Biochemist: What are the two sequences?

Structural biologist: The target is an archaeal sterol carrier protein, or possibly one domain of it: MKEILQELVDKFNAKDDPRKEKIKDLRRTIVIRFTDDGTYNFKLEDAKLSDVEEGEIQADILVETTTQIFKDILDKKEDALTAYLTKKIKIKAKLMDKLLLSDLLK

The starting binder is a nanobody: QVQLVESGGGLVQPGGSLRLSCVDSRSITDYTFGNWYRQAPGKERELVAALIGGISAEYADSVKGRFTISRDNAKNTVYLQMRDLKPEDTAVYYCNLAKRGGLLDAPWGQGTQVTVSS

Folding the sequences together gives this model.
Amino acid sequence: MKEILQELVDKFNAKDDPRKEKIKDLRRTIVIRFTDDGTYNFKLEDAKLSDVEEGEIQADILVETTTQIFKDILDKKEDALTAYLTKKIKIKAKLMDKLLLSDLLK
Amino acid sequence: QVQLVESGGGLVQPGGSLRLSCVDSRSITDYTFGNWYRQAPGKERELVAALIGGISAEYADSVKGRFTISRDNAKNTVYLQMRDLKPEDTAVYYCNLAKRGGLLDAPWGQGTQVTVSS
Repeated sequence: MKEILQELVDKFNAKDDPRKEKIKDLRRTIVIRFTDDGTYNFKLEDAKLSDVEEGEIQADILVETTTQIFKDILDKKEDALTAYLTKKIKIKAKLMDKLLLSDLLK
Repeated sequence: QVQLVESGGGLVQPGGSLRLSCVDSRSITDYTFGNWYRQAPGKERELVAALIGGISAEYADSVKGRFTISRDNAKNTVYLQMRDLKPEDTAVYYCNLAKRGGLLDAPWGQGTQVTVSS
């Protein structure tokens, strides 16, 4: 899972997206916990994501799911918003961060 | 053409109730996000309730159990039912209706004033 997450980070950082200006001042620690694998973390700062590290740390945004659901979302076989609404992914975060994450994962 | 309009605010005593309405008559038929924000004088606008995907009602901790967000799809209207109002709920209330991917670009209305005072 680490390599898949790192590819996602690299794609995000390479993308020239004008919406990044609106999140430039946000600083967030993100943890993704896979119930059937490991836990990984990375940080949002200056509209860029850090490299993926292994392990659980204190998180502003905690996402919990399975490796299969996550891969299905990346492969467009599952819609991220639908997965949240049907509880296939669990998100522990402040309301505004949940809303922003749901909007950005189109 | 009518655009986003908030209504239903007013002056109430502590413990009172109000129902706010948000109407967009400009034919946007599906909203992924229906949200209510509030802004008190000298404070930043804060999100108090969100209807995510048209079905998941979620709330800020400060209003949980007192406020209820709902939608009437036939009228393209989002409601905020406020009960057990407190002086700290005094603010201008704004709704925001957004399609997916459009949250940060969604327009703001004029808002509706809610004042809770004895």

Numbering runs sequentially along each chain, with no antibody scheme. Every structure and binding effect here is computed, not measured.

Biochemist: Where does the nanobody sit?

Structural biologist: On a mostly helical surface, where the target's L81, Y84, L85, L95, M96, L99 and L100 offer hydrophobic contact, and its K22, D79, D103 and K106 supply charge. All three CDR loops and part of the framework take part.

Biochemist: What does K to R at position 99 of the binder do?

Structural biologist: It is predicted to be tolerated, with no real change. In this CDR3 position, either side chain only grazes the target's D103, so exchanging one positive group for another leaves the interface much as it is. We keep the starting design as the current lead.

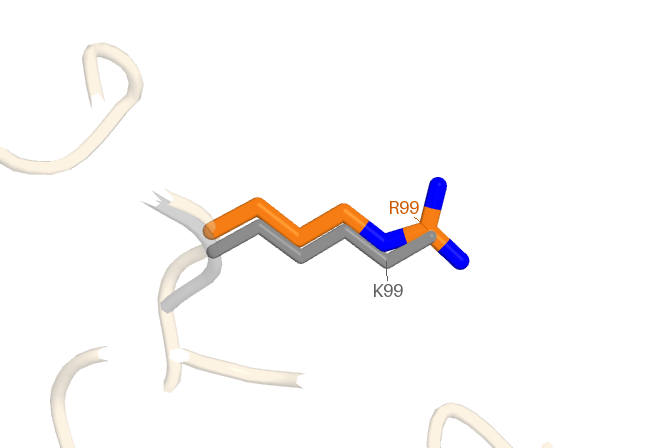
K to R at position 99, with no target residue near enough to draw; close-ups show the old side chain in gray, the new in orange and target residues in blue. The close-ups each come from a single predicted structure, whose polar contacts are dashed; the text goes by what most predictions agree on, which may be fewer bonds.

Biochemist: And next door, R to N at position 100?

Structural biologist: That mutation is predicted to diminish binding. The arginine forms a salt bridge with the target's D79, lies against its L81 and K106, and hydrogen-bonds to the backbone of its L105. With asparagine, the candidate has no reliable docked position. A short, neutral side chain probably lacks both the reach and the charge.

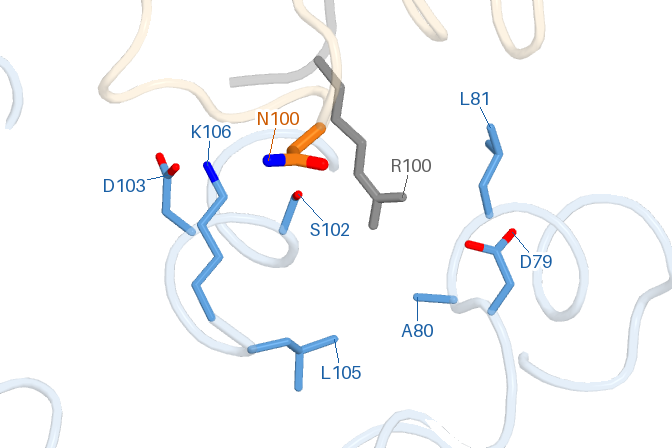
R to N at position 100, with target residues including D79, L81, L105 and K106.

Biochemist: How about G to V at position 101?

Structural biologist: The prediction is severely damaging. This CDR3 glycine hydrogen-bonds through its backbone to the target's D103, while the valine candidate cannot be placed with confidence. I infer that a branched side chain either crowds the target or prevents a bend that glycine allows.

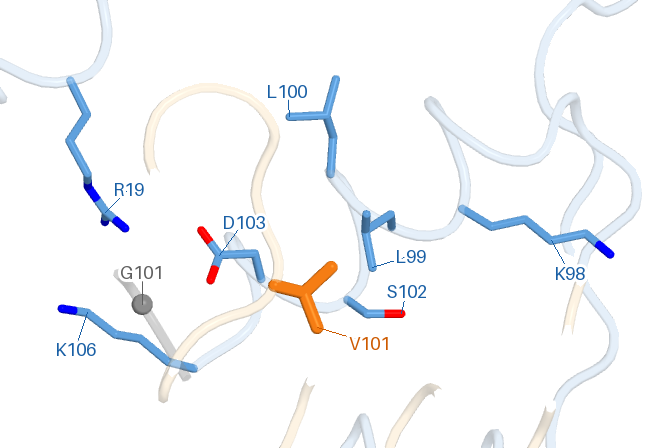
G to V at position 101, the variant overlaid on the earlier pose, with target residues including L99, S102 and D103.

Biochemist: What happens with L to F at position 103?

Structural biologist: Binding is predicted to diminish. The binder's leucine rests against the target's L99, L100 and D103, with a backbone hydrogen bond to that aspartate. Phenylalanine keeps all this and adds the target's M96, but the binder's F33 loses touch with D103, and its R100 with K106. Other contacts form too, so the cause is uncertain; the ring may unsettle its neighbours.

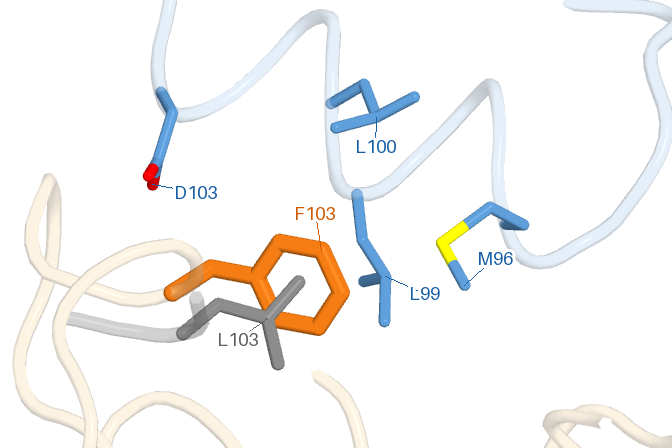
L to F at position 103, beside the target's M96, L99, L100 and D103.

Biochemist: Over in CDR2, what of I to S at position 52?

Structural biologist: It is predicted to be damaging. Isoleucine sits against the target's L99, whereas serine merely brushes its L81. Despite some new contacts elsewhere, the binder's F33 also leaves the target's L99 and S102, and its I55 leaves L85. A small polar group seems a poor cover for this leucine-rich surface.

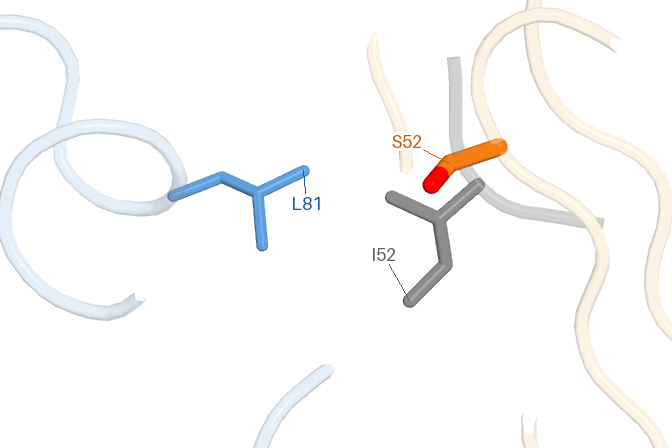
I to S at position 52, the old binder overlaid on the new pose, with the target's L81.

Biochemist: And F to Y at position 33, in CDR1?

Structural biologist: This mutation is predicted to boost binding. Phenylalanine contacts the target's L99, S102 and D103. Tyrosine keeps L99 and D103, trades S102 for L81, and hydrogen-bonds to D103. The binder's I52 gains the target's L81 and L85, though its I55 loses L85 and its E58 loses a salt bridge to the target's K98. A ring with a hydroxyl plausibly suits a spot where leucines meet an acid. This candidate becomes the current lead.

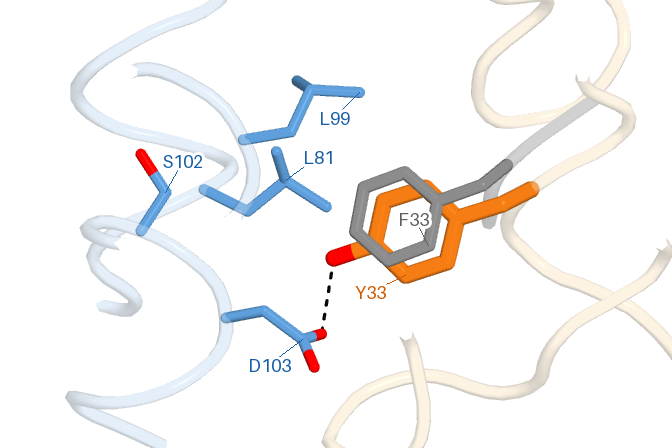
F to Y at position 33, among the target's L81, L99, S102 and D103.

Biochemist: On that background, what does L to K at position 103 give?

Structural biologist: A predicted drop in binding. In the current lead, this leucine nestles against the target's M96, L99, L100 and D103. Lysine hardly reaches D103, the nanobody shifts, and the binder's Y33 loses its hydrogen bond. Even with an aspartate nearby, a charge appears to be a poor replacement for hydrophobic packing here.

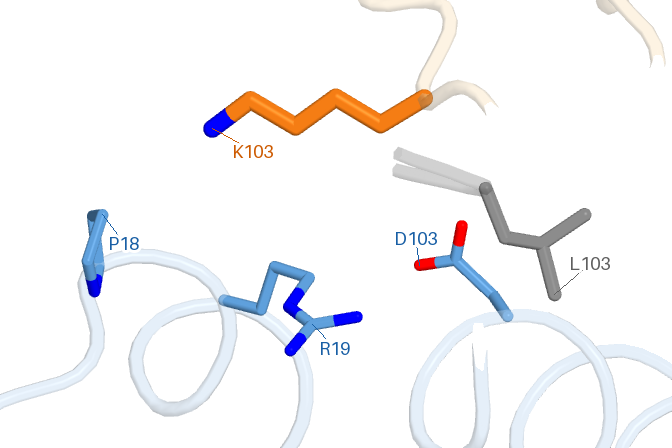
L to K at position 103, the old binder overlaid on the new pose, with the target's P18, R19 and D103.

Biochemist: Does S to M at position 56 matter?

Structural biologist: It is predicted to be neutral. This CDR2 serine only skims the target's L85. Methionine settles against it, while the binder's E58 loses its packing with the target's Y84. The extra contact brings no net benefit, so serine stays.

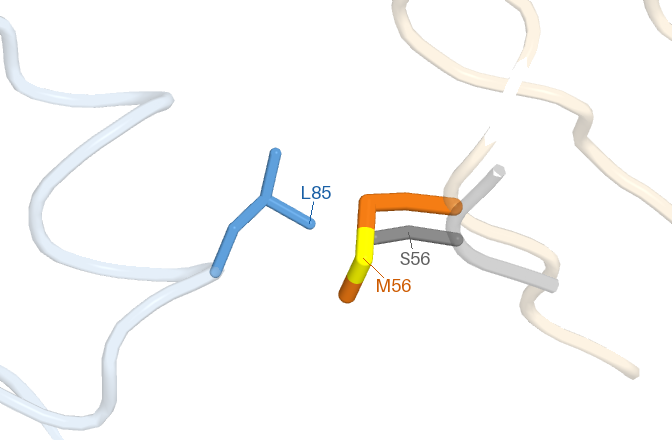
S to M at position 56, next to the target's L85.

Biochemist: What about E to Y at position 58?

Structural biologist: That is predicted to diminish binding sharply. The CDR2 glutamate hydrogen-bonds to the target's Y84 and lies against both Y84 and L95. Tyrosine instead meets the target's T82, L85 and T86 in a shifted pose, where the binder's Y33 switches from the target's D103 to its D79. The glutamate probably helps set the nanobody's orientation in a way the bulky ring cannot.

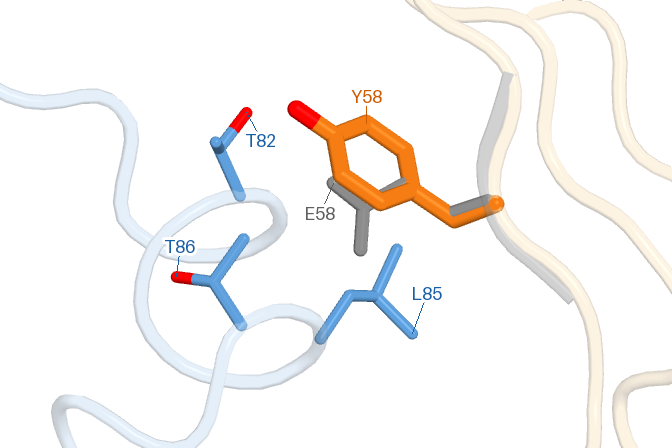
E to Y at position 58, the old binder overlaid on the new pose, with the target's T82, L85 and T86.

Biochemist: How does R to G at position 100 fare?

Structural biologist: It is predicted to be highly damaging. In the current lead, the arginine makes salt bridges with the target's D79 and D103, hydrogen-bonds to the backbone of its S102 and D103, and touches its L81 and K106. Glycine has no side chain for any of this, and no dependable pose emerges.

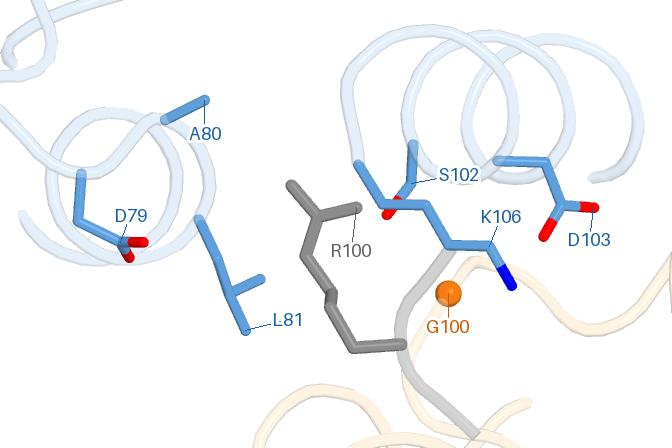
R to G at position 100, with target residues including D79, L81, S102 and D103.

Biochemist: And G to N at position 53?

Structural biologist: The mutation is predicted to be advantageous. Neither residue makes a lasting contact with the target, so the contacts don't explain it. Asparagine might limit the flexibility of CDR2, but that is conjecture. It joins Y33 in the current lead.

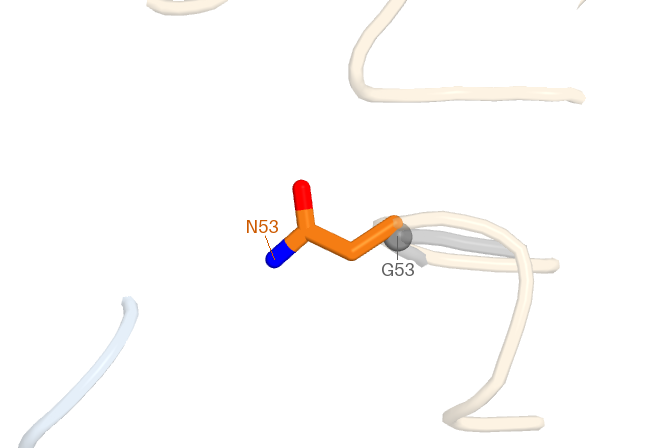
G to N at position 53, with no target residue within drawing distance.

Biochemist: What comes of G to M at position 34?

Structural biologist: A predicted boost in binding, again with no steady target contact before or after. Methionine could fill space within the nanobody and support the neighbouring Y33, though the contacts offer no evidence for that. The current lead now carries Y33, M34 and N53.

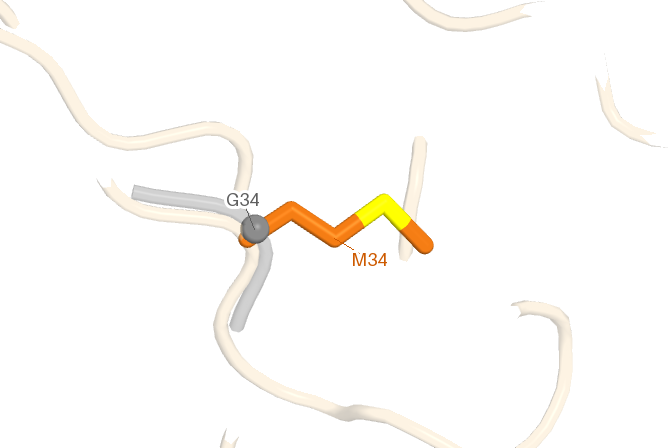
G to M at position 34, with no target residue close enough to show.

Biochemist: What does L to Y at position 103 do?

Structural biologist: Predicted binding falls steeply. Leucine's fit against the target's M96, L99, L100 and D103 gives way to a complex with no trustworthy arrangement. Taken with phenylalanine and lysine, this suggests that the site prefers a moderately sized aliphatic side chain to a ring or a charge.

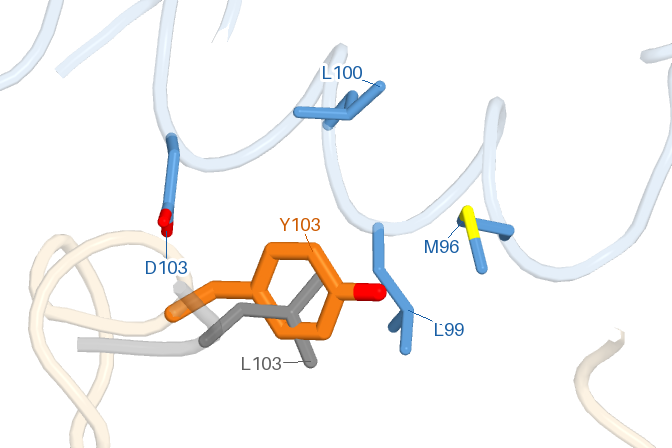
L to Y at position 103, with the target's M96, L99, L100 and D103.

Biochemist: And S to T at position 56?

Structural biologist: It is predicted to be tolerated, without a gain. Threonine's extra methyl group turns a glancing touch on the target's L85 into real packing. As with methionine, that seems to count for little, and we retain serine.

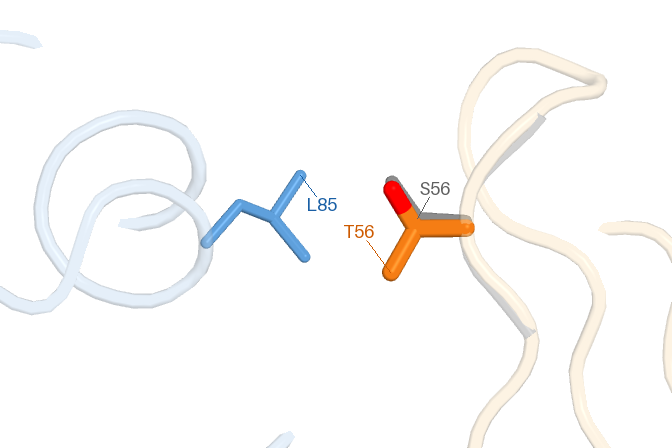
S to T at position 56, beside the target's L85.

Biochemist: In CDR1, what about D to G at position 30?

Structural biologist: Predicted binding is essentially unchanged. Neither aspartate nor glycine engages the target consistently, which may be why removing the charge matters so little. The current lead stands.

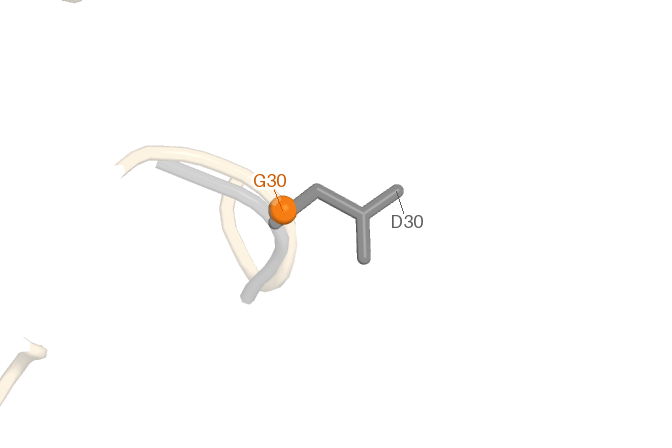
D to G at position 30, with no target residue near enough to appear.

Biochemist: How does R to S at position 100 turn out?

Structural biologist: It is predicted to be very damaging. Serine cannot reproduce the arginine's salt bridges to the target's D79 and D103, and the candidate finds no convincing pose. With asparagine and glycine also faring poorly, length and positive charge both seem relevant, although these candidates don't separate the two.

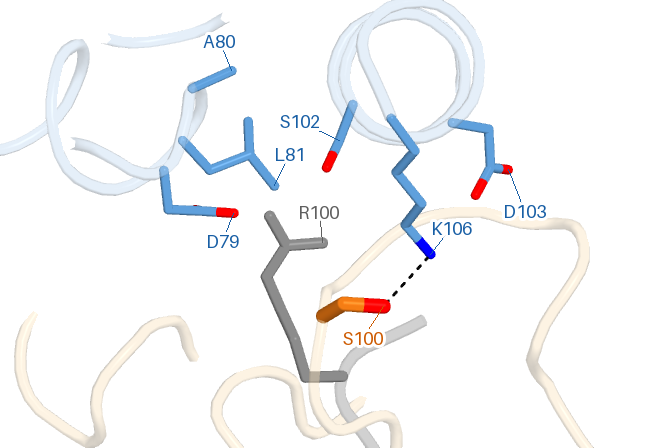
R to S at position 100, with target residues including D79, L81, D103 and K106.

Biochemist: What about G to E at position 102?

Structural biologist: That one is predicted to be tolerated, with little effect either way. Both residues hydrogen-bond to the target's D103 through the backbone, so the side chain presumably points clear, unlike valine at the binder's position 101. The mutation is not carried forward.

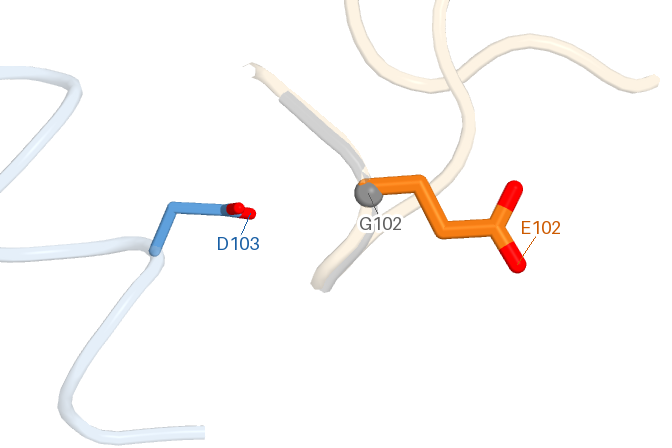
G to E at position 102, next to the target's D103.

Biochemist: And D to W at position 105?

Structural biologist: It is predicted to diminish binding greatly. This CDR3 aspartate forms a salt bridge with the target's K22. Tryptophan leans on the target's R19, K22 and I23 instead, the pose moves, and the binder's Y33 comes away from the target's L99 and D103. Lost charge pairing, added bulk or both could be responsible.

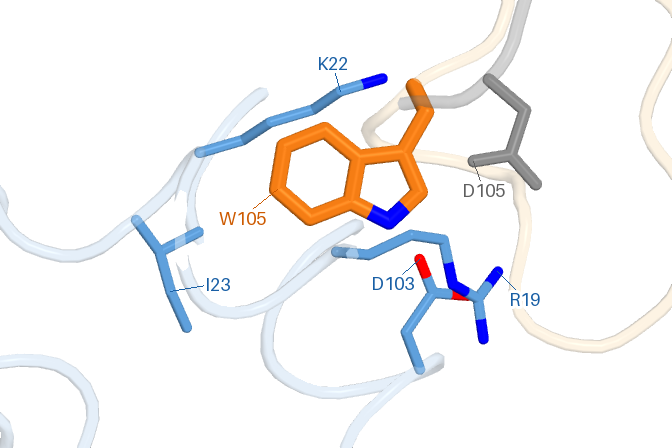
D to W at position 105, the variant beside the target's R19, K22, I23 and D103.

Biochemist: What does T to A at position 29 change?

Structural biologist: Very little; it is predicted to be neutral. This CDR1 position has no persistent contact with the target as either residue, so the threonine hydroxyl appears dispensable. The current lead is unchanged.

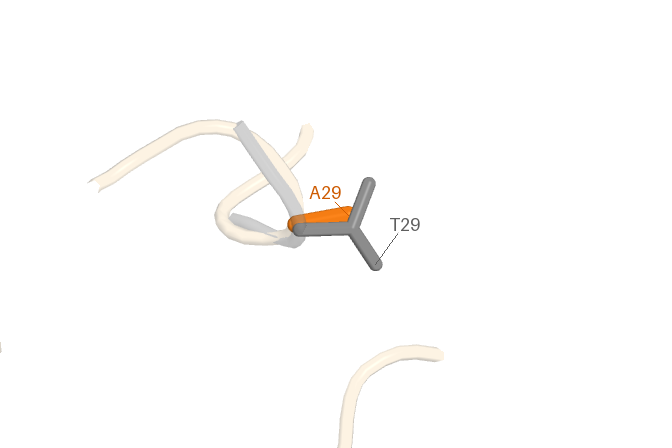
T to A at position 29, with no target residue close enough to draw.

Biochemist: Which design comes out best overall?

Structural biologist: The one combining F to Y at position 33, G to M at position 34 and G to N at position 53. It is predicted to bind far better than the start, with a confidently modelled interface.

Its sequence is: QVQLVESGGGLVQPGGSLRLSCVDSRSITDYTYMNWYRQAPGKERELVAALINGISAEYADSVKGRFTISRDNAKNTVYLQMRDLKPEDTAVYYCNLAKRGGLLDAPWGQGTQVTVSS

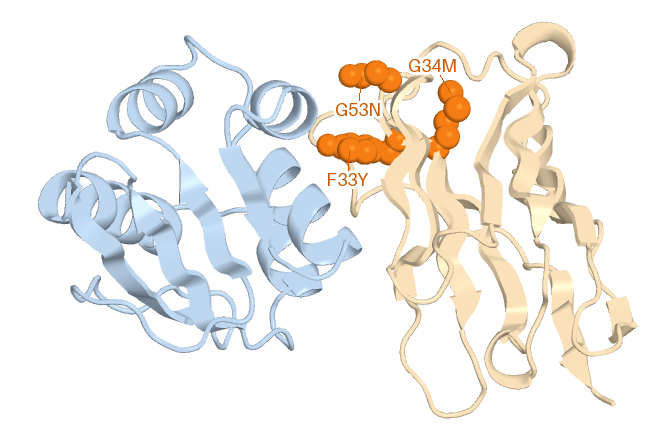
The whole final complex, with the target in pale blue, the binder in pale orange and the side chains that differ from the start as orange spheres.

Biochemist: So what does this target want from a binder?

Structural biologist: The predictions favor hydrophobic cover for its leucines and methionine, held in place by polar contacts. The target's D103 is the hub, meeting the binder's Y33, R100 and the backbone of positions 101 to 103. On the binder, that calls for tyrosine at 33, arginine at 100, glycine at 101 and leucine at 103. I52 covers the target's L81 and L85, while the binder's E58 pairs with the target's Y84 and its D105 with the target's K22. The binder's Y37, L47 and L104 add packing, though no candidate varies them.

The predictions also favor the binder's M34 and N53, for reasons the contacts leave open, and show little preference among the residues tried at 29, 30, 56, 99 and 102. They argue against short neutral residues at 100, valine at 101, serine at 52, lysine at 103, and aromatic rings at 58, 103 or 105.